Scientist: The target is an ACB domain-containing protein from Rhabditida.

Target sequence: MLSDNKEFVVAVEKLKKLRARFDQRQVLKHEFELLVRFEEETYDLWGLYQQAVVGNINVPITNSSFANSSTELDYFDPAENSWMWGWIKGNMKWHAWNRCKGMTRQEATLAYIEGVRSLEERLPNLIEDWKDDQDPRIPDRNRYVPEEEREEVARITREAKAARRERDALKRAEEEAMGMWDE

Starting minibinder: SEEILEMPAAFFRFLYRKALRFLAETGGRPSKEEKRALERELLKDIKEFKKEIKREKERQERRQ

This is the structural model for those sequences.
């Protein structure tokens, strides 16, 4: 049923693209509120997805699964498989799904589609910058870059952006010369 | 029951926002020392939250 809903499938794929592009972006300090909003809304959308696909929440609240050991003081890495970070994110997911309890699958599906559409509309300039500058599938940049390598990585990234801009400009010129415009 | 659910959500949201602010301020590439400092701060917050819950429970028991 849901796999036959073309709008739902399109929304799922669109959110994946938005998330991938957002993860690649360096967030400036003045963009903190945008970062918080985007992250919190993607959790809300994850909850709606679970409600639409699975139905009512069927797992216990995970706040009781908080690690009781205060001696596990290894690095907390928000971008990696940190035990503490996983615990925080797991509880965020649980609460997002629990807030959807009682919604029908159709209600959750429509809310998800509208939620993704609304998110995209509120971030149009940021999304367009991501599309123009970086292919959302190019780098899986969830890795830590040692400080001595940061300048070299930044240089490589700038060169890749410039090359892509040149290819896109040439492609756009070819399309204008042919008198055709594909979305 | 909604107040109870919001209290756990609010605490996890608080921790999550601190981590996101940290990532934003470090450009997504914090040093090893910066990561350790964040972890210490979050563990301190968790410890203080646990203390407040315990203190509130003891106050309620004394009033009964």

Colleague: Every structure and every effect on binding here comes from a prediction model, not from a laboratory measurement.

Scientist: The first step is A9G, in the binder's first helix. What happens?

Colleague: Predicted affinity is lower. Ala9 rests against the target's His95, whereas the glycine variant cannot be placed with confidence. Glycine removes the methyl group and tends to loosen helices, and either effect could be responsible.

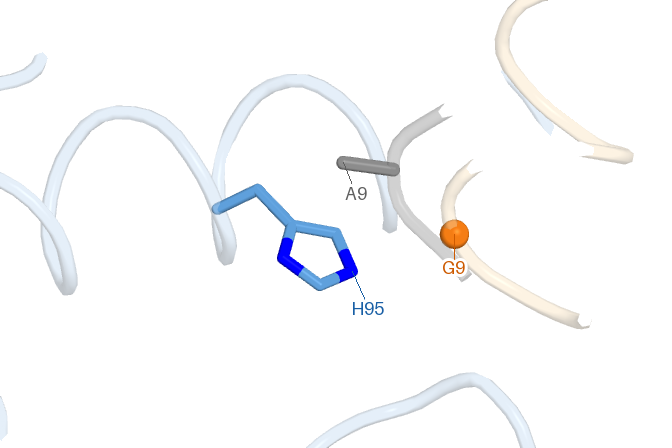
A9G near the target's His95, overlaid on the earlier pose, with the old side chain gray, the new one orange and target residues blue. Here and below, any dashes link polar atoms that lie close in one sampled model; the text goes by what most predictions agree on, which may be fewer bonds.

Scientist: What about K32A/L38P, in the second helix?

Colleague: That pair is computed to be unfavorable, and no reliable pose emerges. Neither original residue has a steady contact with the target. Proline may disrupt the helix, but its effect cannot be separated from the alanine's.

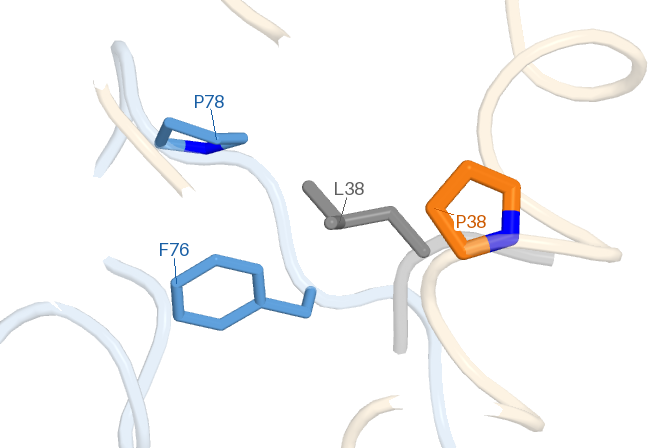
L38P overlaid on the earlier pose, with the target's Phe76 and Pro78.

Scientist: And L15D/R17M, in the first helix?

Colleague: A predicted loss, with the binder's placement uncertain. Leu15 lies against the target's Ile88, and Arg17 forms a salt bridge with the target's Glu40. The swaps put a charge at a hydrophobic contact and remove the charge from an ion pair, so either could hurt.

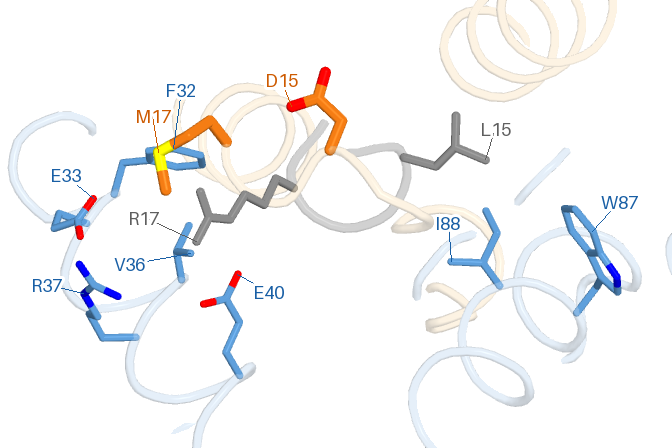
L15D/R17M overlaid on the earlier pose, with target residues including Glu40, Trp87 and Ile88.

Scientist: How does I46W fare, in the second helix?

Colleague: It is predicted to destabilize the complex. Ile46 leans on the target's Trp87. A larger ring might be hard to accommodate in this design, but without a trustworthy pose that remains a guess.

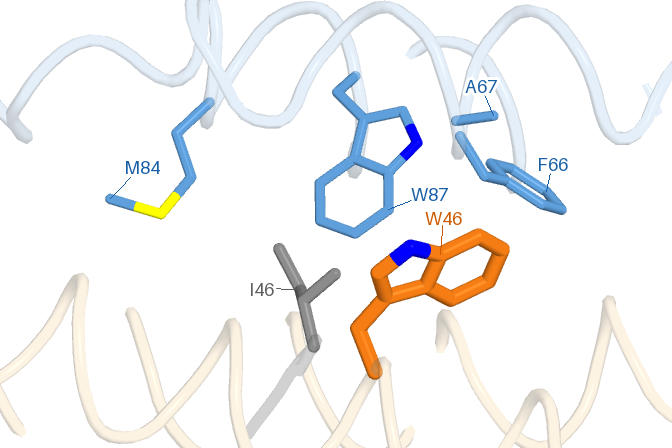
I46W with the target's Phe66, Ala67, Met84 and Trp87.

Scientist: What does L38H do on its own?

Colleague: Predicted affinity falls, and the pose is again uncertain. Leu38 has no lasting target contact, so contacts don't explain this. Since both variants that replace it do worse, it may support the binder's own fold.

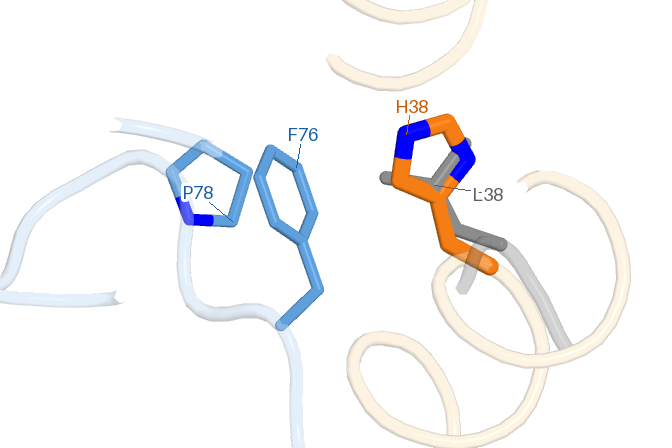
L38H overlaid on the earlier pose, with the target's Phe76 and Pro78.

Scientist: Next is P8E, early in the first helix.

Colleague: That brings a large predicted gain and becomes the best design so far. Pro8 only grazes the target's His95, while Glu8 lies against the target's Phe66 in a shifted pose. The binder's Phe11 and Phe12 also reach Phe66, and Phe11 meets the target's Tyr144, although the binder's Leu43 leaves the target's Met84. No salt bridge appears, so the benefit may come from freeing the helix of proline and seating those aromatic rings.

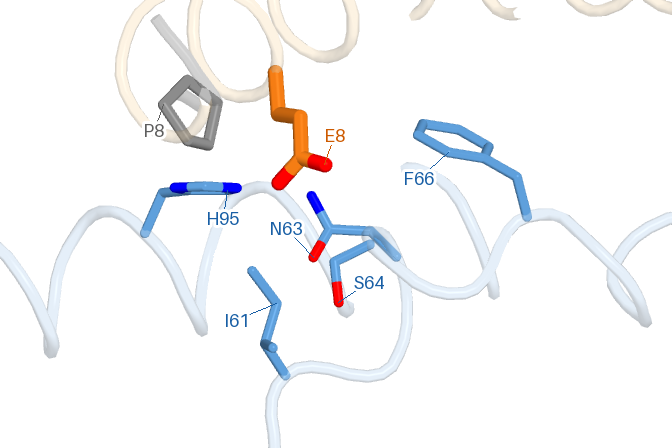
P8E with the target's Asn63, Phe66 and His95, the old binder overlaid on the new pose.

Scientist: With Glu8 in place, what about L23E?

Colleague: Predicted affinity is about the same, so Leu23 stays. Leucine contacts the target's Phe32 and Trp85, whereas glutamate just brushes Trp85. The binder's Arg17 and Leu20 pick up the target's Val36 and Glu39 respectively, which may offset this and other lost contacts.

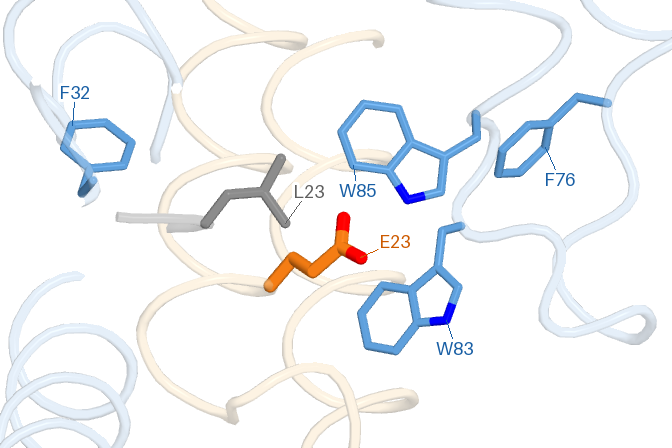
L23E with the target's Phe32, Phe76, Trp83 and Trp85.

Scientist: And E48L, in the second helix?

Colleague: It is computed to be neutral and is not kept. Glu48 sits against the target's Tyr144 and Pro146, but leucine finds no steady partner, and the binder's Phe14 loses the target's Pro139. Those contacts seem to contribute little.

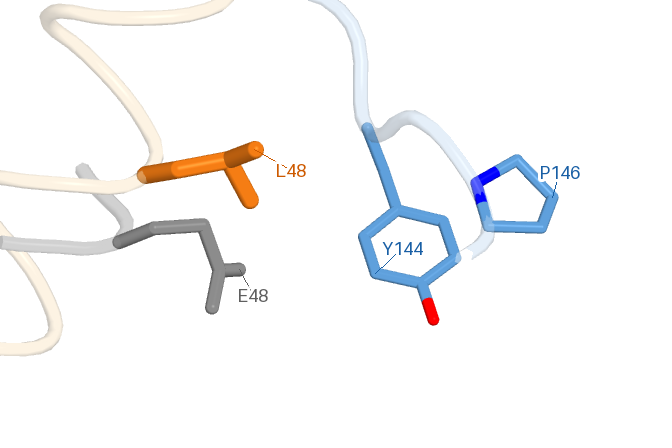
E48L with the target's Tyr144 and Pro146.

Scientist: What comes of E8W/E39D, one swap in each helix?

Colleague: The pair is computed to be unfavorable. Trp8 gives up the target's Phe66 and only skims its Asn63 and His95. The binder's Glu39 hydrogen-bonds to the target's Tyr75, and the shorter aspartate loses that bond. The pose moves, undoing the Phe11 and Phe12 contacts that came with P8E. Either swap could be the cause.

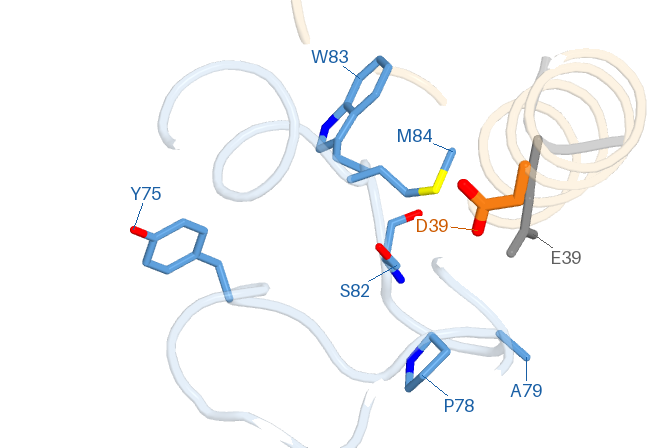
E39D with target residues including Tyr75, Trp83 and Met84.

Scientist: How about A19M/D45E?

Colleague: Predicted affinity is essentially unchanged, so neither is carried forward. Ala19 touches the target's Trp83 and Trp85, and methionine touches Trp85 and Ile88. Glu45 loses Asp45's contact with the target's Tyr144. As the pose shifts, the binder's Phe11 and Phe14 also leave Tyr144, perhaps balanced by new contacts around the target's Leu35, Val36 and Glu39.

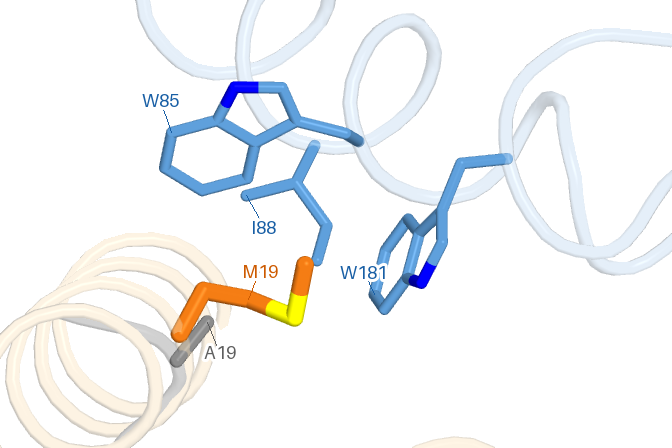
A19M with the target's Trp85, Ile88 and Trp181, the old binder overlaid on the new pose.

Scientist: Then Y16H/L20R, a turn apart on the first helix?

Colleague: They are predicted to stabilize the complex, giving a new best design so far. Tyr16 hydrogen-bonds to the target's backbone at Val36 and Glu40. His16 instead bonds to the target's Glu40 and Tyr43, while still nestling against its Trp85, Ile88 and Met92.

Arg20 keeps leucine's contacts with the target's Val36 and Arg37, reaches Glu33, and takes over the Glu40 salt bridge from the binder's Arg17, despite the like charge of Arg37 nearby. Both swaps plausibly suit this partly acidic patch, but neither can be credited alone.

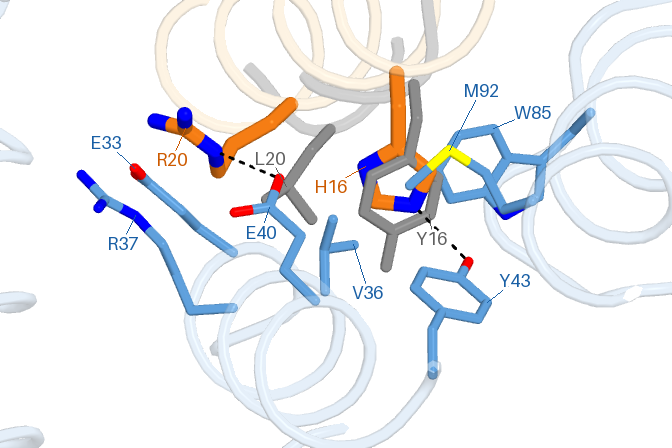
Y16H/L20R with target residues including Arg37, Glu40, Tyr43 and Trp85.

Scientist: On that design, what does I46G do?

Colleague: Predicted affinity is far lower. Glycine loses isoleucine's contact with the target's Trp87, and the pose shifts. A new salt bridge from the binder's Lys35 to the target's Asp77 does not make up for it. Position 46 seems to need a hydrophobic side chain, and glycine may also weaken the helix.

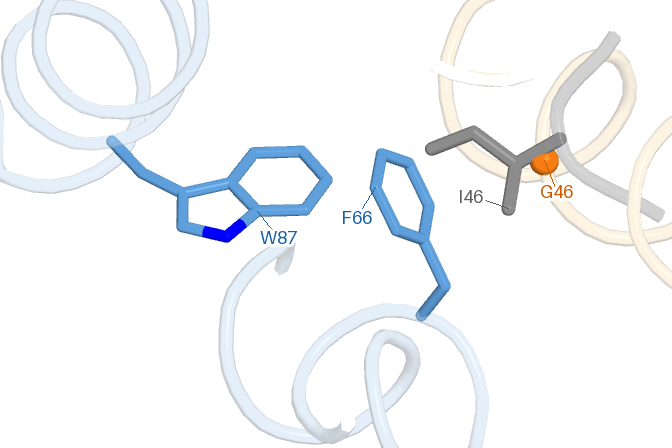
I46G with the target's Phe66 and Trp87.

Scientist: And A19T/I46W?

Colleague: A predicted gain, and both swaps join the best design so far. The partners stay the same: Thr19 meets the target's Trp85, and Trp46 its Trp87. Larger side chains may fill these spots more fully. Yet I46W alone is unfavorable in the starting design, so its effect may depend on Thr19 or the earlier swaps, or threonine may supply the gain.

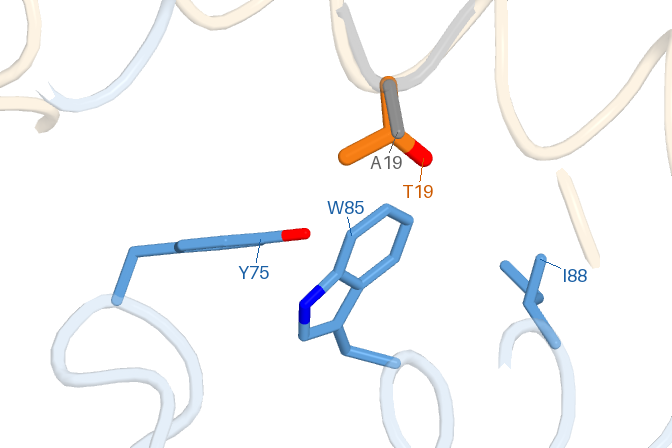
A19T with the target's Tyr75, Trp85 and Ile88, the old binder overlaid on the new pose.

Scientist: Next, A9Y/H16R, both in the first helix?

Colleague: That is computed to be strongly unfavorable. Tyr9 extends beyond the target's His95 to Met92 and Arg99, but Arg16 loses histidine's hydrogen bonds and keeps only its contact with the target's Tyr43. The pose shifts, and the binder's Glu6 pairs with Arg99. I suspect the loss at position 16, though tyrosine's bulk could also displace the helix.

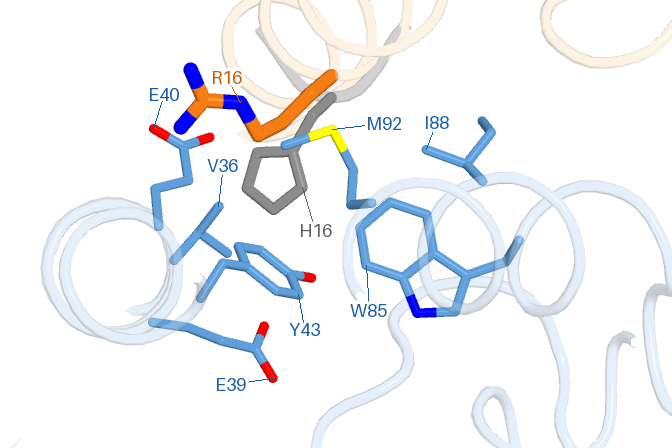
H16R with target residues including Glu40, Tyr43, Trp85 and Met92.

Scientist: What about L23I/L42W?

Colleague: Predicted affinity drops sharply. Position 23 trades the target's Tyr75 for its Phe32 and Pro78, and the binder's Ala24 loses the target's Glu33. Trp42 contacts the target's Met84, as leucine does. Since position 23 tolerates glutamate in an earlier design, crowding by Trp42 is plausible, but the contacts don't settle it.

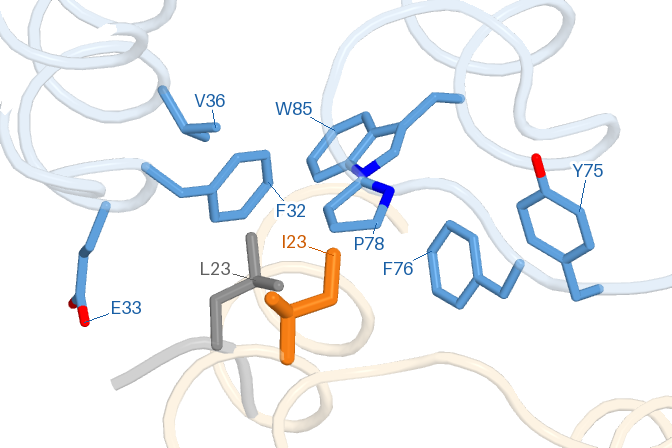
L23I with target residues including Phe32, Tyr75 and Pro78.

Scientist: And H16W by itself?

Colleague: A large predicted loss. Tryptophan spreads onto the target's Val36, Glu39 and Lys89, but loses the hydrogen bonds to Glu40 and Tyr43. The binder's Arg20 no longer lies against Glu33 and Glu40, and its Arg13 leaves the target's Met92, although its Arg17 regains the Glu40 salt bridge. A compact ring that can hydrogen-bond seems to matter more here than extra surface.

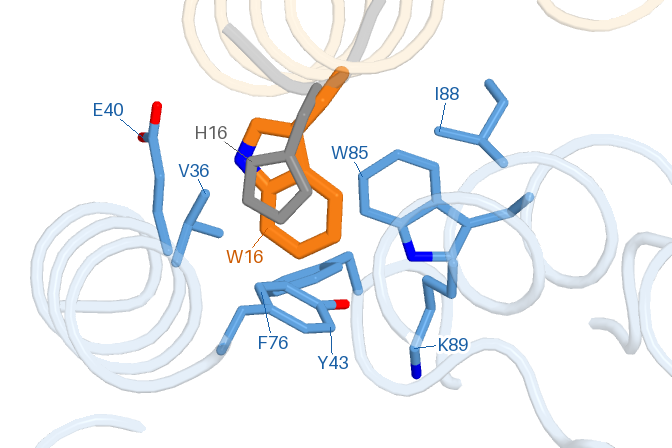
H16W with target residues including Val36, Glu40, Tyr43 and Lys89.

Scientist: How does E34W/E41W fare, in the second helix?

Colleague: It is predicted to destabilize the complex greatly. Glu34 forms salt bridges with the target's Arg164 and Arg167, while Glu41 has no steady target partner. Neither tryptophan finds one, and the pose shifts. Losing the salt bridges is the likeliest reason, though position 41 may contribute.

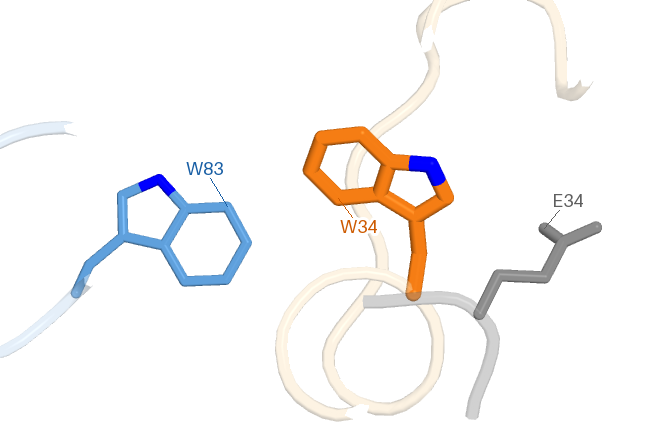
E34W with the target's Trp83, the old binder overlaid on the new pose.

Scientist: Which design comes out best overall?

Colleague: The one carrying P8E/Y16H/A19T/L20R/I46W. Its predicted affinity is far higher than the starting design's, and its interface is modelled with confidence.

Final sequence: SEEILEMEAAFFRFLHRKTRRFLAETGGRPSKEEKRALERELLKDWKEFKKEIKREKERQERRQ

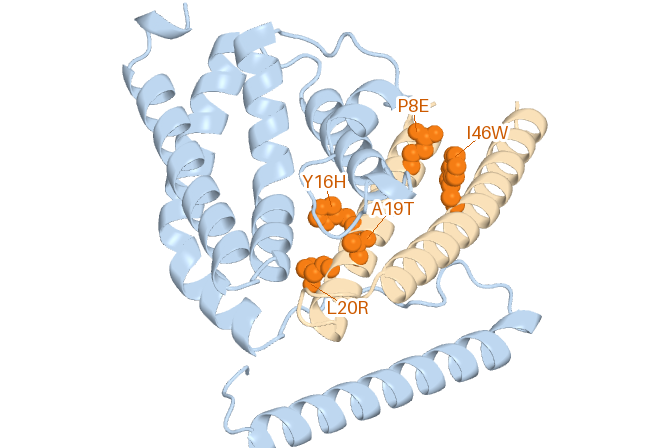
The final complex, with the target pale blue, the binder pale orange and the side chains that differ from the start as orange spheres.

Scientist: So what does this target want from a binder?

Colleague: The predictions favor hydrophobic coverage of the target's Met84, Trp85, Trp87 and Ile88, supplied by the binder's Phe12, Leu15, Thr19, Leu42, Leu43 and Trp46. The binder's Phe11, Phe14 and Phe49 add aromatic contacts with the target's Tyr144, and a small Ala9 suits its His95.

Beside that core, they favor well-matched polar groups: the binder's His16 hydrogen-bonding to the target's Glu40 and Tyr43, Arg20 pairing with the target's Glu40 and Asp135, and Glu34 with its Arg164 and Arg167. Glutamate is preferred to proline at binder position 8, perhaps for its effect on the helix, since it has no steady contact in the final model.

They argue against glycine at binder positions 9 and 46, tryptophan at 16, and replacing Leu38. With less certainty, because the swaps come in pairs, they also disfavor aspartate at 15 or 39, arginine at 16, and tryptophan at 8, 34 or 42. Added bulk seems to depend on its setting, and touching more of the target does not by itself raise predicted affinity.